# Minibinder edits against an MPN domain-containing protein

The target was an MPN domain-containing protein from Gammaproteobacteria, possibly a single domain of it.

Target sequence: MALRILEGRAVSVGPLLSEPDVAGRFFRLRLGTETREHFEVAFLDTRNRLIAVERLFSGSIDGAVIHPRVVVQRALAQNAAAVLLAHNHPSGHCEPSAADRAITLRLKEALALVEVRVLDHFVVAAGRSTSMAQLGDL

The site centred on a target helix bearing V22, F26 and L29, bordered by R25, R28 and R30. Beside it lay loop residues such as P15 and T33, and a strand carrying A52 and V53. The binder, a 67-residue minibinder, met this surface mainly through helices 1 and 4.

Starting design: SSEEAEELLEALRYLAEQNGGDSEEVERLFVEFLSSGDEEAVVLRIAKAVGIDKEPVREVAREYKSQ

Structure prediction before any mutation:
Amino acid sequence: MALRILEGRAVSVGPLLSEPDVAGRFFRLRLGTETREHFEVAFLDTRNRLIAVERLFSGSIDGAVIHPRVVVQRALAQNAAAVLLAHNHPSGHCEPSAADRAITLRLKEALALVEVRVLDHFVVAAGRSTSMAQLGDL
Amino acid sequence: SSEEAEELLEALRYLAEQNGGDSEEVERLFVEFLSSGDEEAVVLRIAKAVGIDKEPVREVAREYKSQ
């Protein structure tokens, strides 16, 4: 697959993650049984198809772990038009915290400067997930 | 619905490819899942073919069937 890199954005057709239920299931499949906290970003093209998903940070998701410049760097490297954010709570609570809201806003602002939209942030626990967009937090 | 089934299959195949699993086997097993009355056995085989834990697959499968 050497030609994938040379062709850039035509690497492969990933799943369509355009609806909260679909994206929520995707992240539950990835994060639902993780025993540590992880922060992941799904990079999407202009049609909300998945280009790539990356686990960018592990450990507590407070401001000390999440670095907006890294998220921006990876979004540009992936040629993303939009992103979905996700993290898990091994404790089983999927309600967004104040810290979750603060970092979501910071990432939305940083990515907007480079014309990348944050479509949603999913908080994942075993057996369920919460879309912050559906709660009105985006 | 058939759209929801296609979306779930696409997600499972993508994850299988990421994990070095068998995306063709995932498709065969998913077809069996759609027609099977013994969903638990098929779900366990899907999780193995995808290379992820069985619990998230079981939960998503039950959610799909309950709609």

All structures and binding effects here were predicted by computation, and none was measured. Each trial edited the working design, the best so far, and was compared with it.

## 1. Positions 14 and 41

Changing Y to W at position 14 and A to E at position 41 was predicted to impair binding. In helix 1, Y14 had rested against target P15, F26, L50 and V53. The larger W also reached target A52, but the pose shifted and binder Q18 lost its hydrogen bond to target R30. Position 41, in helix 3, made no lasting contact either way.

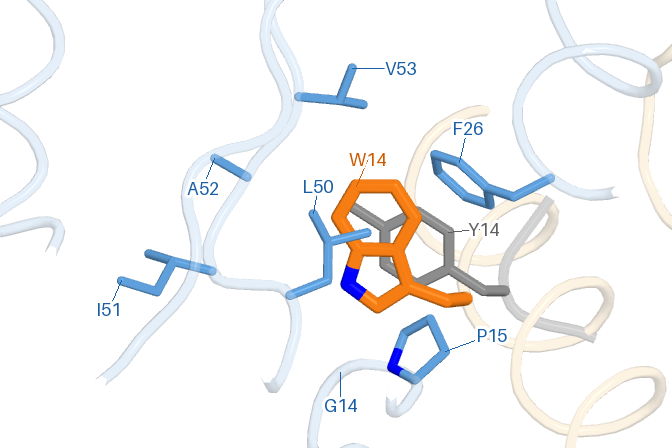
Y to W at position 14 near target P15, F26, A52 and V53, with the old side chain gray, the new one orange and target residues blue. Only one of the repeated predictions is pictured each time, with dashes for its possible hydrogen bonds; the text counts only contacts that most of the models share.

## 2. Positions 11 and 52

With A to N at position 11 and I to Y at position 52, predicted affinity decreased sharply. No reliable pose emerged. A11 had grazed target P15 and F26, and loop residue I52 had leaned on target L29. Polar N may have suited that nonpolar surface poorly, or Y may have been too bulky.

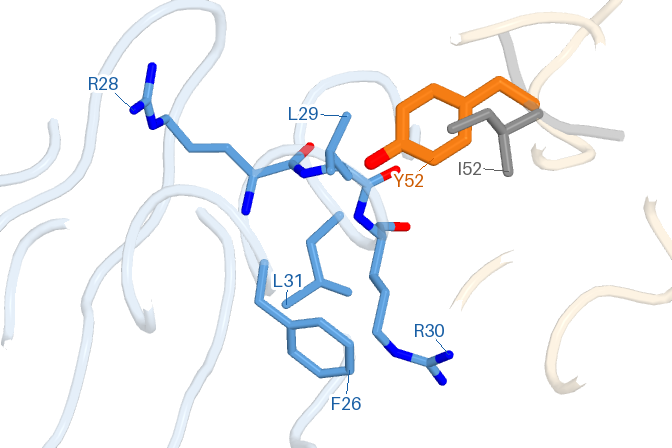
I to Y at position 52, overlaid on the earlier pose near target F26, L29 and R30.

## 3. Positions 14 and 59

Predicted affinity was essentially unchanged by Y to F at position 14 and E to R at position 59. F14 lost contact with target V53, while R59 in helix 4 touched target G127 without the former backbone hydrogen bond. In the shifted pose, binder E7 and L8 reached target R25 and Q18 bonded to the backbone of target V53, possibly compensating.

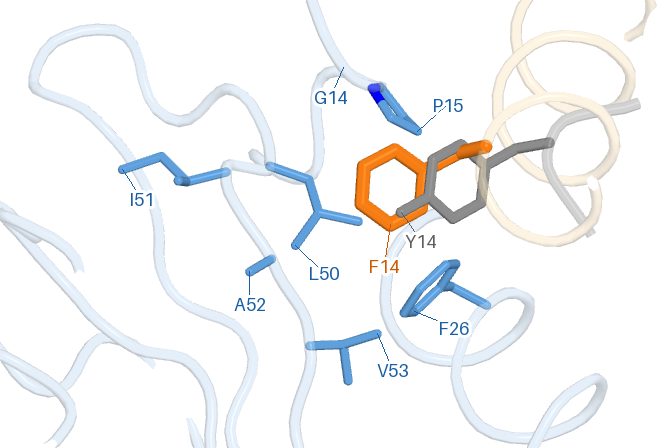
Y to F at position 14, with target P15, F26, L50 and V53.

## 4. Positions 53 and 63

The variant with D to N at position 53 and E to D at position 63 was expected to be a weaker binder. Loop residue N53 kept the hydrogen bond to target T33 but no longer packed against it. D63 in helix 4 retained the salt bridge to target R28. With new contacts forming elsewhere, the decline had no clear explanation.

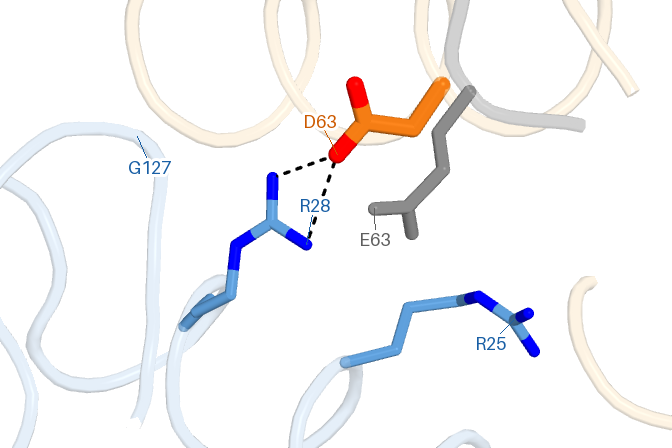
E to D at position 63, with target R25, R28 and G127.

## 5. Positions 8 and 15

Replacing L with V at position 8 and L with A at position 15 was predicted to impair binding severely. The complex could not be modelled with confidence. Both edits shrank helix 1 side chains: L8 had only brushed target L29, but L15 had nestled against target F26, L29 and R30. Losing that hydrophobic packing seemed the likelier cause.

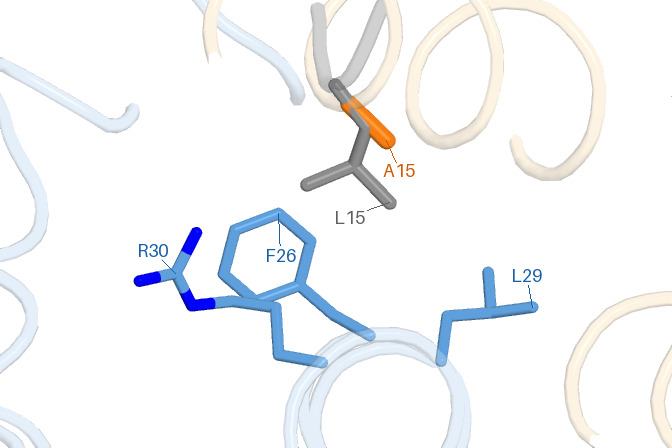
L to A at position 15, overlaid on the earlier pose beside target F26, L29 and R30.

## 6. Positions 18 and 52

Q to R at position 18 and I to M at position 52 gave a variant predicted to bind far more weakly. Q18 had hydrogen-bonded to target R30, whereas R18 brought a positive charge close to it, probably causing repulsion. M52 still touched target L29, but binder D53 lost its hold on target T33.

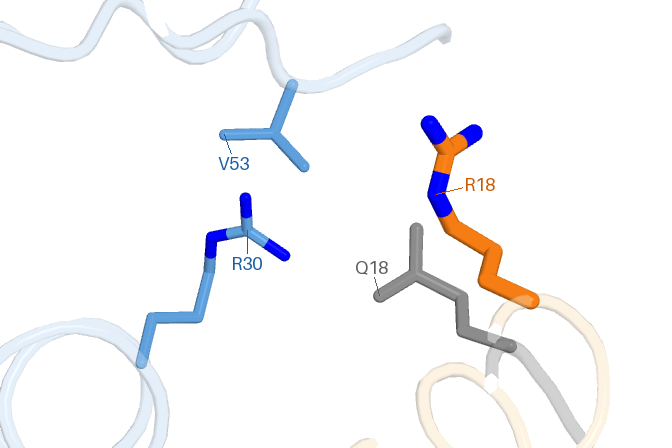
Q to R at position 18, with target R30 and V53.

## 7. Positions 15 and 60

Predicted affinity fell steeply after L to D at position 15 and V to Y at position 60. The pose was too uncertain to interpret. D put a charge where L had covered target F26 and L29, which is generally costly. In helix 4, Y may also have crowded the space V60 had occupied against target R25 and L29.

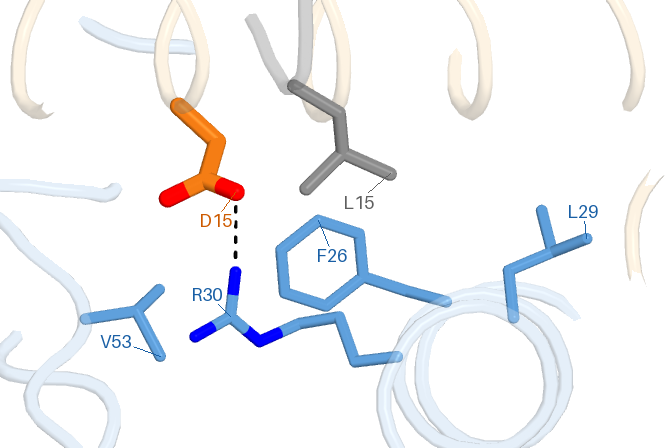
L to D at position 15, with target F26, L29 and R30.

## 8. Positions 17 and 59

Together, E to R at position 17 and E to N at position 59 were predicted to improve binding, and both entered the working design. R17 in helix 1 lightly touched target V13, where E had made no lasting contact. N59 stayed against target G127 without the backbone hydrogen bond, and binder P56 gained contact with target G32. These small differences did not clearly account for the gain.

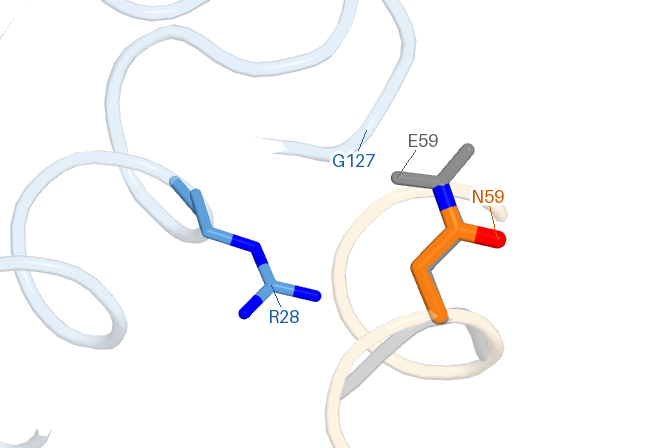
E to N at position 59 near target R28 and G127, with the old binder overlaid on the new pose.

## 9. Positions 14 and 56

With Y to W at position 14 and P to A at position 56, the design was predicted to bind more weakly. W14 added target G14 and A52 to its contacts, but binder Q18 again lost its bond to target R30. In helix 4, P56 had touched target L29, G32 and T33, while the smaller A reached only L29.

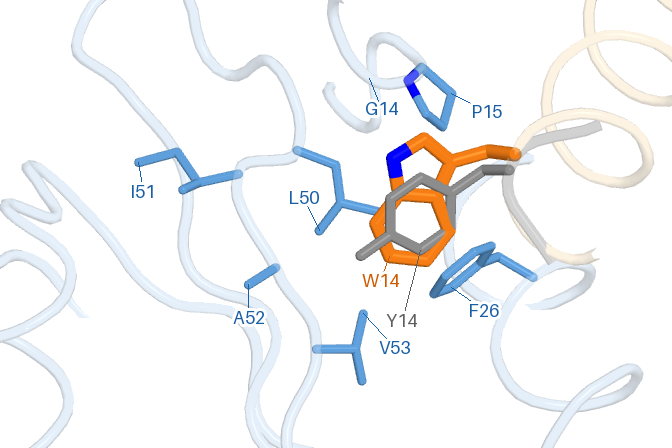
Y to W at position 14, with target G14, P15, F26 and A52.

## 10. Positions 14 and 53

Combining Y to W at position 14 with D to N at position 53 greatly decreased predicted affinity. W14 reached target A52, and N53 kept only its hydrogen bond to target T33. Binder Q18 lost target R30 and P56 lost target G32. Losses at both edges of the site may have added up.

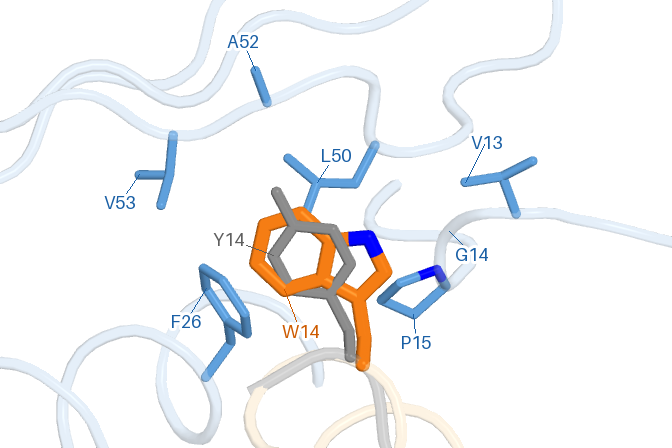
Y to W at position 14, with target P15, F26, L50 and V53.

## 11. Positions 15 and 64

A weaker binder was expected from L to F at position 15 and Y to F at position 64. F15 kept the contacts with target F26, L29 and R30, and position 64 in helix 4 had no persistent partner before or after. However, binder L12 and I52 parted from target L29 and Q18 from target R30, suggesting that the ring displaced its neighbours in this design.

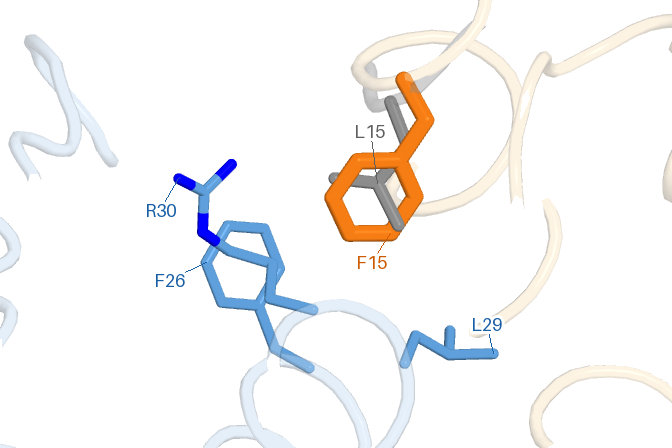
L to F at position 15, with target F26, L29 and R30.

## 12. Positions 14 and 63

Predicted affinity decreased with Y to W at position 14 and E to D at position 63. E63 in the working design paired with both target R25 and R28, but the shorter D reached only R28. W14 again added target A52, while binder Q18 and D53 lost their hydrogen bonds and P56 left target G32.

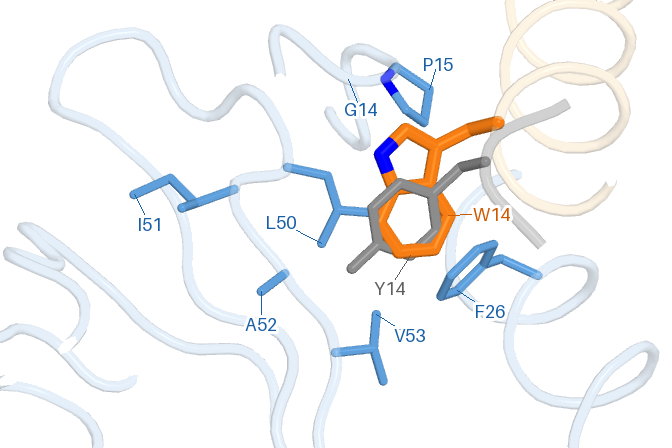
Y to W at position 14, with target P15, F26, A52 and V53.

## 13. Positions 18 and 63

Q to N at position 18 and E to D at position 63 were together predicted to impair binding. Each shortened a side chain by one carbon. N18 merely grazed target R30 and V53, without the hydrogen bond, and D63 missed target R25. Insufficient reach was a plausible reason.

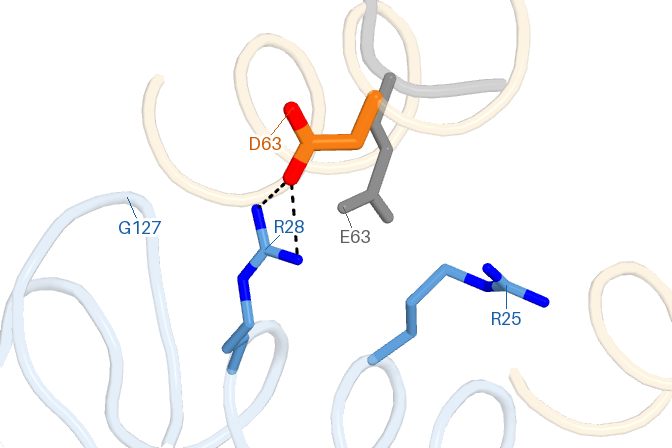
E to D at position 63, with target R25 and R28.

## 14. Positions 6 and 12

The variant carrying E to M at position 6 and L to H at position 12 was expected to be a much weaker binder. It yielded no dependable pose. In helix 1, E6 had lacked a steady partner, whereas L12 had lain against target L29, so the more polar H was the likelier problem.

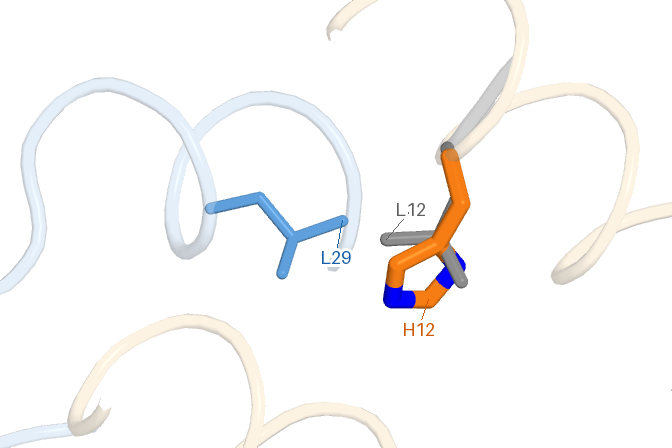
L to H at position 12, overlaid on the earlier pose beside target L29.

## 15. Positions 11 and 14

With A to I at position 11 and Y to W at position 14, the design was predicted to bind more tightly, and both edits were carried forward. Where A had only skimmed target P15 and F26, I packed against them and against target L17 and V22. W14 added target A52, and binder E4 gained a salt bridge to target R25, although Q18 lost its hydrogen bond.

Every earlier variant with W14 had fared worse, which suggested that I11 filling a hydrophobic gap mattered. I11 was never tried alone, however, so the two may have worked together.

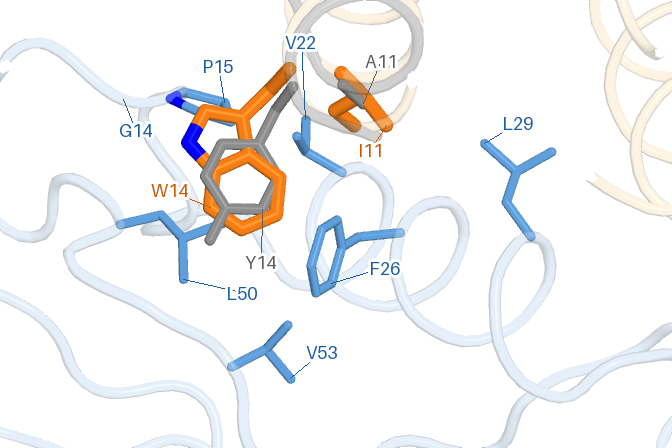
A to I at position 11 and Y to W at position 14, with target P15, V22, F26 and V53.

## 16. Positions 15 and 56

L to F at position 15 and P to A at position 56 left predicted affinity about level, and neither was kept. F15 held the same partners as L, while A56 gave up target G32 and T33. Binder E4, I11 and L12 each lost a contact, perhaps offset by V60 reaching target R28 and Y64 hydrogen-bonding to target R25.

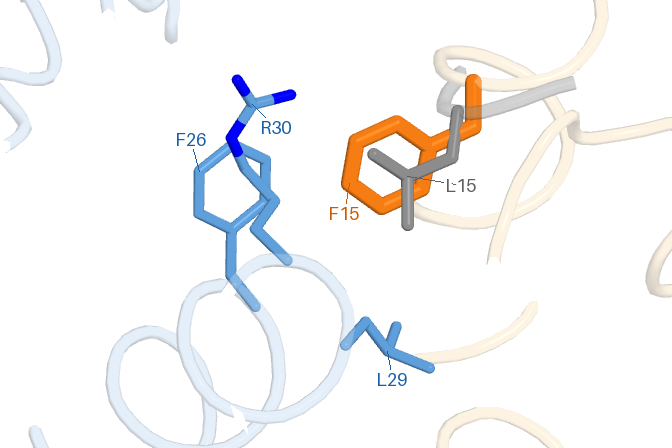
L to F at position 15, beside target F26, L29 and R30.

## Final design

The best design came from trial 15 and carried I11, W14, R17 and N59. It had a confidently modelled interface and was predicted to bind far more tightly than the start.

Final sequence: SSEEAEELLEILRWLARQNGGDSEEVERLFVEFLSSGDEEAVVLRIAKAVGIDKEPVRNVAREYKSQ

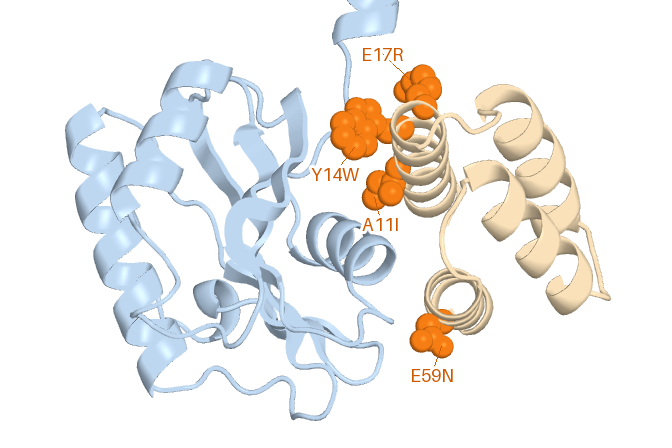
The final complex, with the target pale blue, the binder pale orange and side chains that differ from the start as orange spheres.

## What the target wants

The predictions favored a hydrophobic core from binder helix 1: I11 against target P15, L17, V22 and F26, L12 against target L29, and L15 against target F26 and L29. Position 14 suited an aromatic side chain, with W appearing in an improved design only alongside I11. Binder I52, P56 and V60 completed the packing around target L29.

At the rim, the favored design paired binder E4, E10 and E63 with target arginines and kept D53 hydrogen-bonded to target T33. The hydrogen bonds from binder positions 18 and 59 proved dispensable in the models.

Although edits always came in pairs, the predictions argued against polar residues at binder positions 11 and 12, small or charged ones at 15, and Y at 52 or 60. They also disfavored a positive charge at 18 beside target R30, N at 53, and shortening E63 to D.